The binder covers a patch of a GAF domain-containing protein from a Verrucomicrobiota bacterium. A short helix rich in nonpolar side chains leads through a loop into a strand, and further helices flank the patch. The binder is an antibody Fv. All the structures and outcomes that follow are model-based predictions, untested by experiment.

Target sequence: MRFSLLPDPRFRKHFSALTDRLDKAARLITRETFSDFADDLMTTVLEDGFAAAGADEGTLWLVNTARRELDAVFNNGPMVNKMRELSQTLDRGLISMVFSTGQPFCENDIEQNPEHDKTVDRQIGSPTTAMIAVPFYFAQECRGIVSCVHLAKQPGSAPTQRAFDMESMREVSRAASLLTRLFDFKLISRIIGYGHN

Starting design: VH: EVQLVESGGGLVQPGGSLRLSCAASGFTFSDYDMHWVRQAPGKGLEWVAVIYIRFGVIAYADSVKGRFTISADTSKNTAYLQMNSLRAEDTAVYYCARVPIDRPNRFDYWGQGTLVTVSS VL: DIQMTQSPSSLSASVGDRVTITCRASQDIEGFLAWYQQKPGKAPKLLIYSANRLQSGVPSRFSGSGSGTDFTLTISSLQPEDFATYYCQQSYFGRYTFGQGTKVEIK

In silico complex, binder last:
């Protein structure tokens, strides 16, 4: 649930200015600054959500509007160093489709999408067999994606884990929603100086 | 004027194949996702498949996965549904419908439908 | 898949009546719900999207409400052209399912 900025109508004249400051603060969270913004609680929420969904690996993506890309800013897999360079253009792929539509997506047979499977596999360097992707909101807008995957252990091998089910989808959505609240709280606290003496 | 015109329906034996076409005009084809939705005689609506044309993503209902293939030709503004291994329960009117990519979750325009009958 | 259950399956009403149709999802779908009207021999027509937003060109006597699992379509004063079958549809997680339909008949 998104919060209402300045719900008291007596302060309505300040709404535009505060909305602009929130947007500007949100745009300062980039791949380059994410490690300074993120804290242990945020990364724990993501890791617990991915584990509860039964995912092999999960990724937080943030939009870069100037480059029209989704940049990976967090990943809990063994390819962390490669993630610092991983981006997905907004005009192709499953996570870009979710970002554009705002519609969560779950697919347990990604091999039936050969164009998108190849694009995603080239970006992450591993064959993806299943994916959950949900839009990630903060500062009143969709600004990223929370995704998680099952990866093939051997080319052509059957997955050993259970397919993503409704519980898996629910767990990823809950993690994204909680992360939204953590992001919003931290951003608003910085704007108003709360907790800074 | 927005138009979606389905064609390719007809009578086919179980195990046979048909290819449906949905010719689109009056709008920018790549600004929309294209879906197939079917309706068995006297029954309700059942979603079949989607192609997210701009993103190159496809998805299917479980009832048709592995048997049906959705595709599109952007040079012809046409979506297709290749239906293989047809069964009697696939008998339906097949509609194509569009969904705006920037306002998802709504089929804002539907074609007239084409009847597919699967019968011995 | 997410199952959508409509209630009632049919109803009889007179011109001028308030009509309420409900739709229940088997899990939380947030607001990813739409309502359609279908007349015999015609393709469905969109009425409401995102649970409560009126499609352009649809009369204001139609309204939608609800979120999560329970949703309602209301026709505030039934008109002769409103006798039709109504379907709800969810689109959560890229999966699309329709309710079984509600037929609104003249009393």
């Amino acid at each position: 649930m998104r919060f209402s900025l300045l719900p008291d109508p007596r302060f309505r004249k300040h709404f535009s200015a505060l909305t602009d400051r929130l947007d500007k603060a949100a745009r300062l969270i980039t791949r380059e600054t994410f490690s300074d913004f993120a804290d242990d609680l945020m990364t724990t929420v993501l890791e617990d959500g991915f584990a509860a969904a039964g995912a092999d690996e999960g990724t937080l993506w943030l939009v870069n509007t100037a480059r029209r890309e989704l940049d990976a800013v967090f990943n809990n897999g063994p390819m962390v160093n490669k993630m610092r360079e991983l981006s997905q253009t907004l005009d192709r792929g499953l996570i870009s489709m979710v970002f554009s539509t705002g519609q969560p997506f779950c697919e347990n047979d990604i091999e039936q999408n050969p164009e998108h499977d190849k694009t995603v596999d080239r970006q992450i360097g591993s064959p993806t067999t299943a994916m959950i992707a949900v839009p990630f909101y903060f500062a009143q807008e969709c600004r990223g994606i929370v995704s998680c995957v099952h990866l093939a252990k051997q080319p052509g091998s059957a997955p050993t884990q259970r397919a993503f089910d409704m519980e898996s989808m629910r767990e990823v959505s809950r993690a994204a929603s909680l992360l939204t609240r953590l992001f919003d709280f931290k951003l608003i606290s910085r704007i108003i100086g709360y907790g800074h003496n | 004027e927005v138009q979606l015109v389905e064609s390719g329906g007809g009578l086919v034996q179980p195990g046979g194949s048909l290819r449906l076409s949905c010719a689109a005009s009056g709008f920018t084809f790549s600004d929309y996702d294209m879906h197939w939705v079917r309706q068995a005689p006297g029954k309700g609506l059942e979603w079949v498949a989607v192609i997210y044309i701009r993103f190159g993503v496809i998805a299917y209902a479980d009832s048709v996965k592995g048997r049906f293939t959705i595709s599109a030709d952007t040079s012809k503004n046409t979506a297709y549904l290749q239906m293989n291994s047809l069964r009697a329960e696939d008998t339906a009117v097949y509609y194509c419908a569009r969904v705006p990519i920037d306002r998802p979750n709504r089929f804002d325009y539907w074609g007239q439908g084409t009847l597919v009958t699967v019968s011995s | 898949d997410i199952q959508m259950t409509q209630s009632p399956s049919s109803l009889s009403a007179s011109v001028g009546d308030r009509v309420t149709i409900t739709c229940r999802a088997s899990q939380d779908i947030e607001g990813f719900l739409a309502w359609y009207q279908q007349k015999p021999g015609k393709a469905p027509k969109l009425l409401i999207y995102s649970a409560n937003r009126l499609q352009s060109g649809v009369p204001s006597r139609f309204s939608g409400s609800g979120s999560g699992t329970d949703f309602t379509l209301t026709i505030s004063s039934l008109q002769p052209e409103d006798f039709a079958t109504y379907y709800c549809q969810q689109s959560y997680f890229g999966r699309y399912t329709f309710g079984q339909g509600t037929k609104v008949e003249i009393k």

Heavy-chain residues carry the prefix H:, light-chain residues carry L:, and target residues have no prefix. Numbering runs sequentially along each chain rather than following an antibody scheme. At the outset, CDR-H2 lies against the helix bearing M97, while CDR-L3 meets Q103, P104 and F105. The starting design is the first running best.

## Variant 1: H:F55Y+L:F32M

H:F55, in CDR-H2, rests against D91, S96, M97 and S100, and L:F32, in CDR-L1, against Q103 and P104. Under H:F55Y+L:F32M, the interface is predicted to become much weaker.

The tyrosine hydrogen-bonds to the backbone of L90 and M97, but the binder shifts and the methionine lands on Y137 and E141. The H:K65 salt bridge to E107 disappears, as does the hold of L:F93 on the P104 backbone and F105. The new bonds seem a poor trade for the original seating.

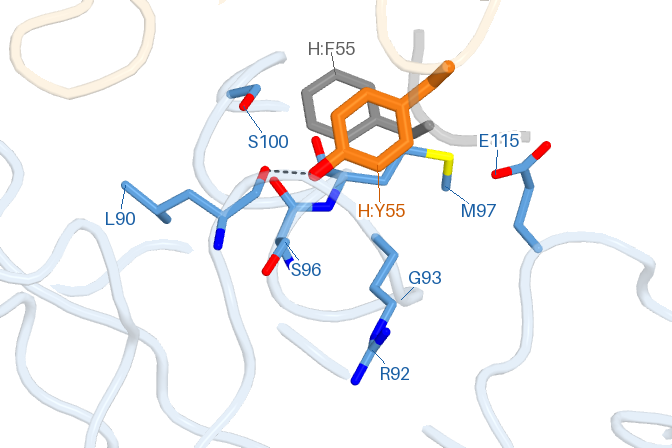
H:F55Y near L90, S96, M97 and S100, with the old side chain gray, the new one orange and target residues blue. Each close-up shows one of several predicted models, with close polar atoms joined by dashes; the text follows the consensus of the predictions, so the two can differ.

## Variant 2: H:Y52L+L:R95A

H:Y52, in CDR-H2, lies on M97, while L:R95, in CDR-L3, only grazes C106. The H:Y52L+L:R95A variant's predicted affinity decreases sharply.

No reliable binding arrangement emerges. Leucine may be a poor substitute for a broad ring against methionine, though losing the arginine could also matter.

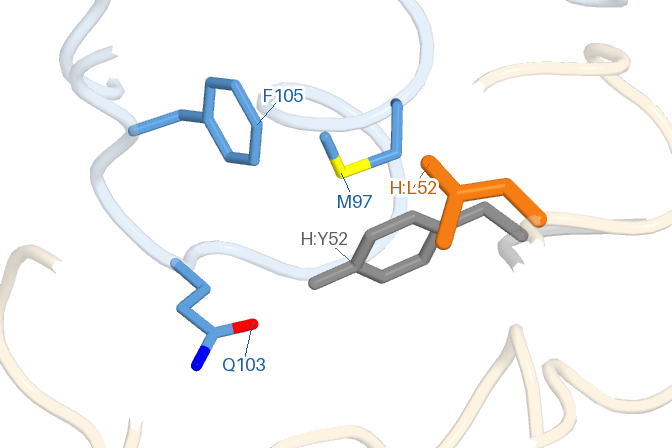
H:Y52L laid onto the earlier pose, beside M97, Q103 and F105.

## Variant 3: H:F55Y+L:F93P

H:F55 covers the helix around M97. L:F93, in CDR-L3, contacts P104, F105 and M169 and shares a backbone hydrogen bond with P104. Think of H:F55Y+L:F93P as a major downgrade to predicted binding.

The model cannot place this binder with confidence. Proline removes both the ring and the backbone NH and restricts the loop, so it plausibly disrupts packing and hydrogen bonding together. The tyrosine's share is unknown.

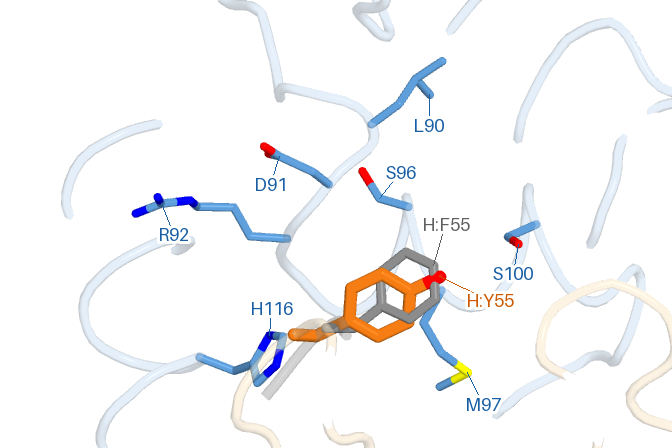
H:F55Y laid onto the earlier pose, near D91, S96, M97 and S100.

## Variant 4: H:Y52I+H:P104L

H:Y52 touches M97, and H:P104, in CDR-H3, touches T101. The model estimates that H:Y52I+H:P104L greatly diminishes binding.

Isoleucine still reaches M97, but the leucine finds no stable partner. H:R103 gains contacts with F99, T101 and C142, while L:F32 leaves Q103 and P104 and L:Q27 leaves M166. Removing the proline may reshape CDR-H3 at the light chain's expense.

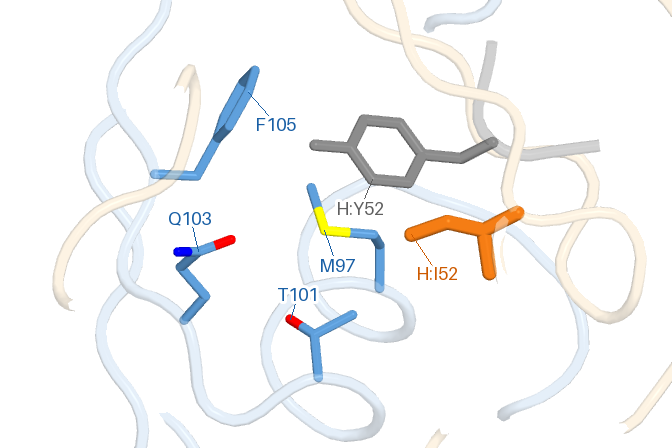
H:Y52I beside M97, T101, Q103 and F105.

## Variant 5: H:G56T+H:V57W

In CDR-H2, H:G56 brushes E115 and H:V57 sits against L94 and M97. The predicted affinity of H:G56T+H:V57W, set against the running best, comes out far behind.

The complex has no dependable pose. Tryptophan may be too large for the space valine occupies, and β-branched threonine may resist a backbone shape that glycine adopts easily.

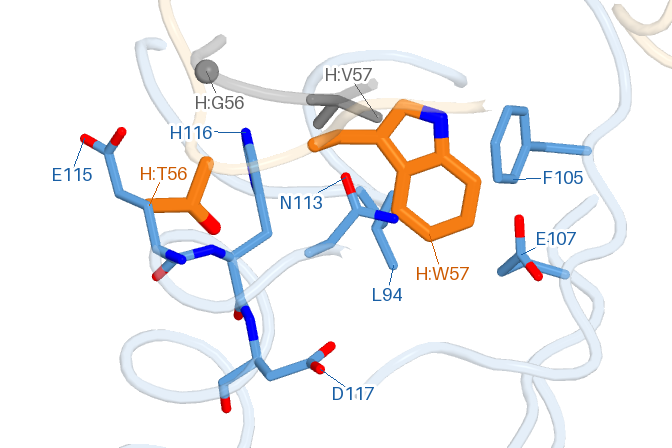
H:G56T and H:V57W laid onto the earlier pose, near L94, F105, N113 and E115.

## Variant 6: L:Y92M+L:R95Y

In CDR-L3, L:Y92 leans on P104 and L:R95 just reaches C106. For L:Y92M+L:R95Y, predicted affinity relative to the running best stays about level.

The methionine only skims Q103 and R170, while the new tyrosine settles on M166. R170 gains hydrogen bonds from L:Q27 and the L:D28 backbone, and a contact with L:F93. However, the H:K65 salt bridge goes, along with the contacts of L:Q27 with M166 and L:F32 with Q103. Gains and losses appear to cancel, and the starting design remains the running best.

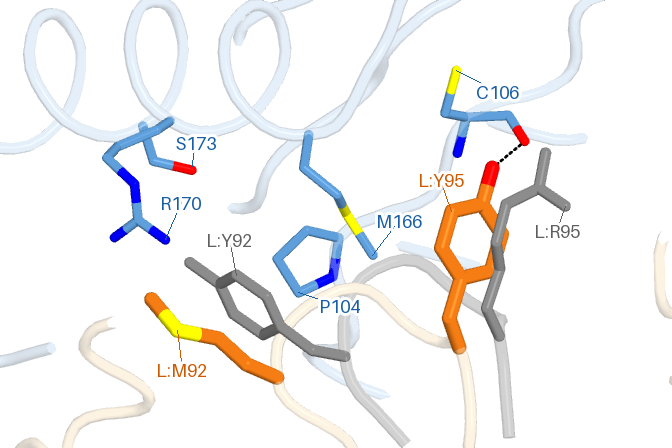
L:Y92M and L:R95Y near P104, C106, M166 and R170.

## Variant 7: H:Y52L+H:G56N

H:Y52 rests on M97, and H:G56 lies at the edge of E115. Under H:Y52L+H:G56N, the modelled interface becomes far weaker.

The binder's position is uncertain. Leucine at H:52 has now fared poorly with different partner edits, which casts suspicion on the loss of the ring without proving it responsible.

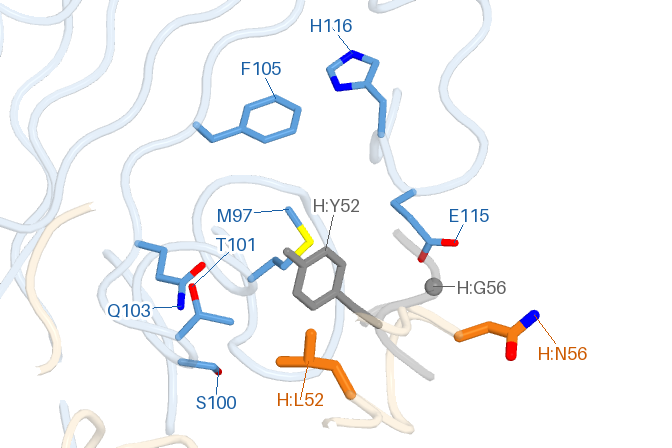
H:Y52L and H:G56N near M97, F105, E115 and H116.

## Variant 8: H:V57R+L:G94L

H:V57 contacts L94 and M97, while the backbone of L:G94, in CDR-L3, hydrogen-bonds to that of P104. The H:V57R+L:G94L variant's computed affinity decreases steeply.

No convincing complex forms. Arginine would bring a charge to a greasy surface, and leucine would add bulk where the backbones approach closely. Either could be enough.

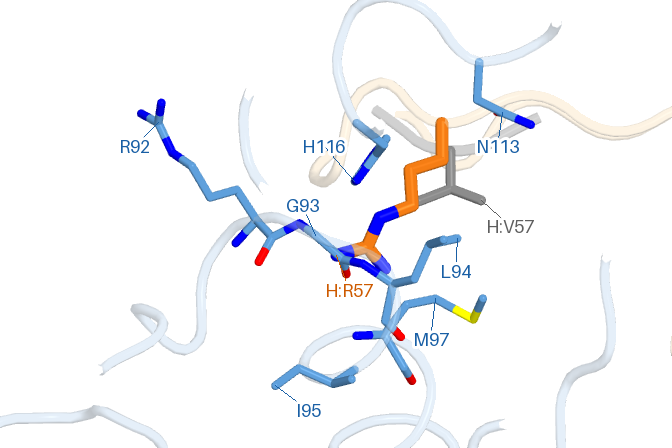
H:V57R laid onto the earlier pose, near L94, M97 and N113.

## Variant 9: L:S91H+L:F93I

L:S91, in CDR-L3, makes a backbone hydrogen bond to Q103, and L:F93 spans P104, F105 and M169. Think of L:S91H+L:F93I as a severe downgrade to expected binding.

The prediction settles on no trustworthy pose. Isoleucine is nonpolar but lacks phenylalanine's reach and flat face, and histidine may crowd the loop near Q103.

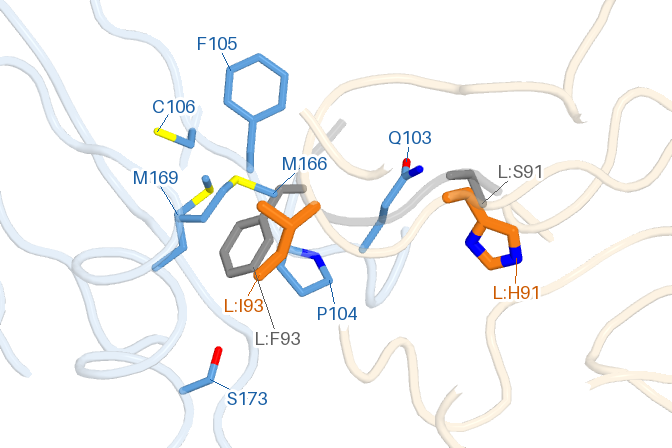
L:S91H and L:F93I laid onto the earlier pose, near Q103, P104, F105 and M169.

## Variant 10: H:V57I+H:I101Y

H:V57 lies against L94 and M97, and H:I101, in CDR-H3, lightly touches S100 and T101. The model estimates that H:V57I+H:I101Y boosts binding, and this variant becomes the running best.

Both new residues keep their predecessors' partners, the tyrosine still only lightly. H:N105 gains a backbone hydrogen bond to Q103, and H:P104 leaves T101. Isoleucine may fill the nonpolar space better while keeping valine's branched shape, or tyrosine may adjust CDR-H3. The credit belongs to the pair, and both edits are carried forward.

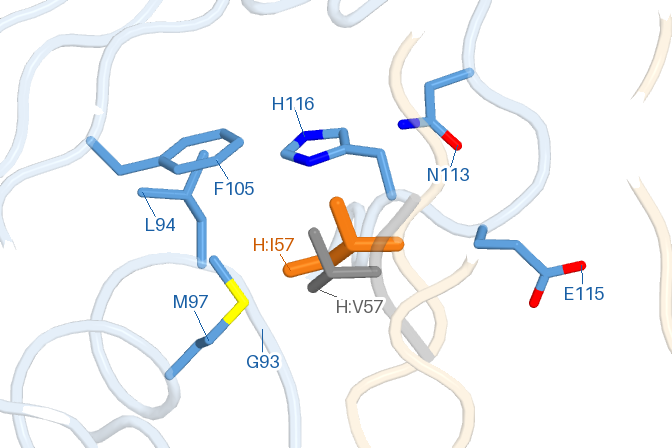
H:V57I beside L94, M97, F105 and N113.

## Variant 11: H:I57Y+H:Y101M

H:I57 sits on L94 and M97, and H:Y101 skims S100 and T101. The predicted affinity of H:I57Y+H:Y101M, set against the running best, comes out a long way behind.

The binder cannot be positioned reliably. As with tryptophan and arginine, a large side chain at H:57 accompanies the loss, which suggests limited room. The methionine may contribute too.

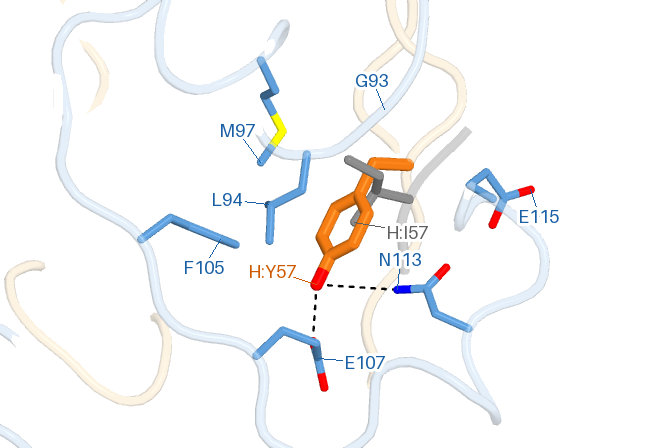
H:I57Y near L94, M97, F105 and N113.

## Variant 12: H:G56E+H:D102Y

H:G56 now grazes N113, E115 and H116, while H:D102, in CDR-H3, brushes S100 and T101. For H:G56E+H:D102Y, computed affinity relative to the running best falls markedly.

The glutamate makes only marginal contact with E115, and the tyrosine with S100. H:Y52 loses the contact it has with F105 in the running best, and the backbone hydrogen bonds from H:I58 to N113 and H:N105 to Q103 break. Repulsion between the glutamates is one plausible cause.

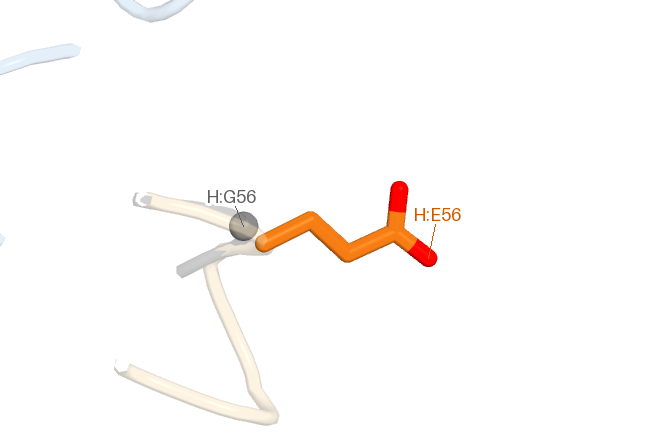
H:G56E with the old binder laid onto the new pose, where no target residue is close enough to be drawn.

## Variant 13: H:Y52D+H:G56H

H:Y52 contacts M97 and F105, and H:G56 borders N113, E115 and H116. Under H:Y52D+H:G56H, the interface is expected to become much weaker.

No well-defined pose results. Aspartate replaces a ring with a short, charged group beside nonpolar residues, a likely mismatch. This pair alone cannot reveal the histidine's effect.

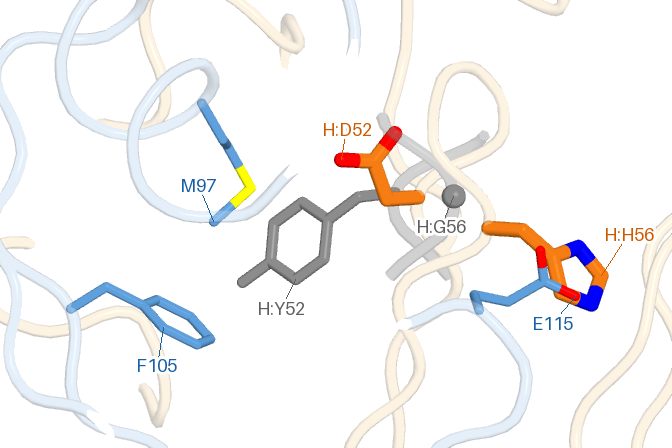
H:Y52D and H:G56H laid onto the earlier pose, near M97, F105 and E115.

## Variant 14: H:F55Y+L:S91T

H:F55 lies against D91, R92, S96, M97 and S100, and L:S91 makes its backbone hydrogen bond to Q103. The H:F55Y+L:S91T variant's predicted affinity decreases greatly.

The tyrosine hydrogen-bonds to S100 and, backbone to backbone, to G93. Threonine keeps the Q103 bond, and L:F93 gains contact with D165. Yet the backbone bonds from H:I58 to N113 and L:F93 to P104 are lost. As in variant 1, accommodating the hydroxyl may pull the binder out of register, although H:F55Y is never tested alone.

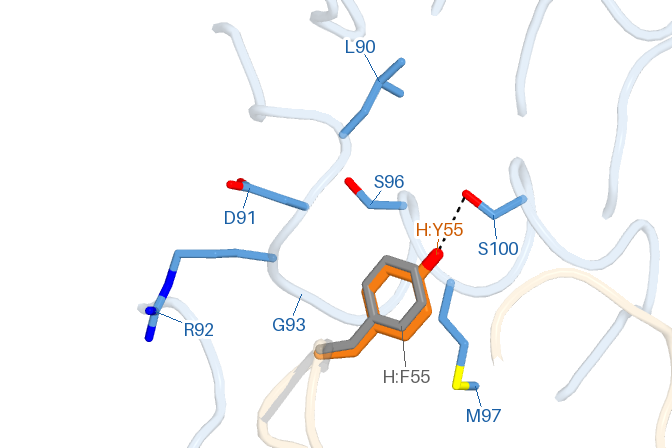
H:F55Y among D91, R92, G93, S96, M97 and S100.

## Variant 15: H:D33N+H:G56H

H:D33, in CDR-H1, has no consistent target contact, and H:G56 lies at the fringe of N113, E115 and H116. Think of H:D33N+H:G56H as an upgrade to predicted binding. Both edits are kept in the new running best.

Histidine packs against E115, filling space that glycine leaves empty without adding negative charge, while L:Y92 leaves P104. The asparagine has no steady target partner either, so the contacts do not explain any part it plays. Since H:H56 is tolerated here, H:Y52D becomes the likelier cause of the loss in variant 13.

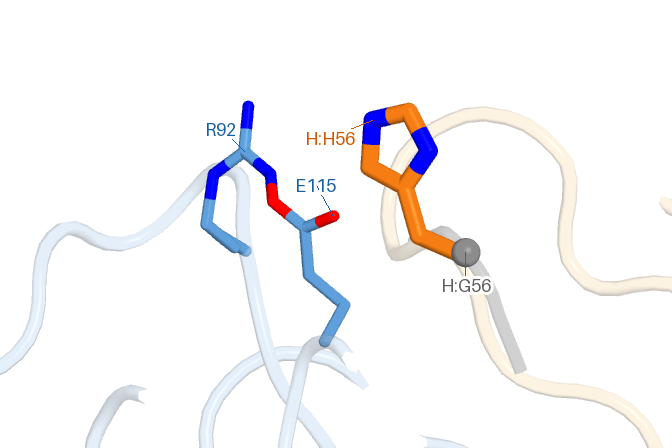
H:G56H beside R92 and E115.

## What the target wants from a binder

The best design overall is variant 15, which differs from the start by H:D33N+H:G56H+H:V57I+H:I101Y. Its predicted binding is far better than the starting design's, and its interface is modelled with confidence.

Final design: VH: EVQLVESGGGLVQPGGSLRLSCAASGFTFSDYNMHWVRQAPGKGLEWVAVIYIRFHIIAYADSVKGRFTISADTSKNTAYLQMNSLRAEDTAVYYCARVPYDRPNRFDYWGQGTLVTVSS VL: DIQMTQSPSSLSASVGDRVTITCRASQDIEGFLAWYQQKPGKAPKLLIYSANRLQSGVPSRFSGSGSGTDFTLTISSLQPEDFATYYCQQSYFGRYTFGQGTKVEIK

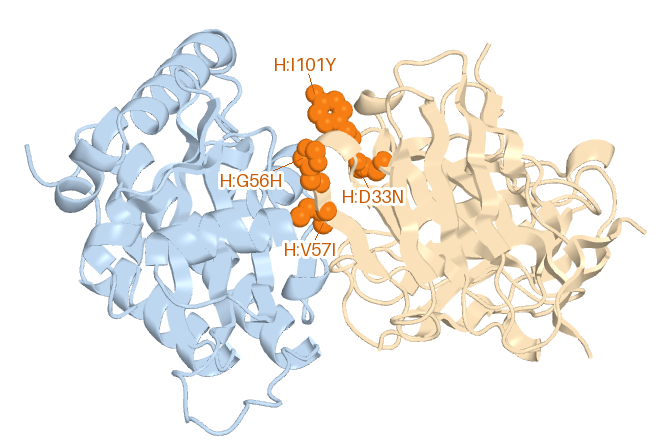
The final complex, with the target pale blue, the binder pale orange and the side chains that differ from the start as orange spheres.

Around M97, the predictions favor close nonpolar packing: tyrosine at H:52, which also reaches F105, phenylalanine at H:55, and a compact branched residue at H:57, with isoleucine in the best design. At the rim, they favor H:H56 against E115, together with H:N33. H:Y101, which arrives with H:I57, ends up making a backbone hydrogen bond to S100.

Along Q103 to C106, the favored designs match the target's backbone closely. L:F93 hydrogen-bonds to the P104 and C106 backbone and packs broadly across P104, F105, C106, V134 and M169, with small residues at L:91 and L:94 and the L:F32 ring nearby. Backbone bonds from H:N105 to Q103 and H:I58 to N113 add support. L:92 and L:95 appear more tolerant.

Because every edit comes paired, the cautions are inferences. The predictions argue against removing the rings at H:52 or L:93, adding a hydroxyl at H:55, putting bulky or charged groups at H:57, placing an acid beside E115, or crowding CDR-L3 at L:91 and L:94. They favor modest additions that leave the existing packing and backbone hydrogen bonds in place.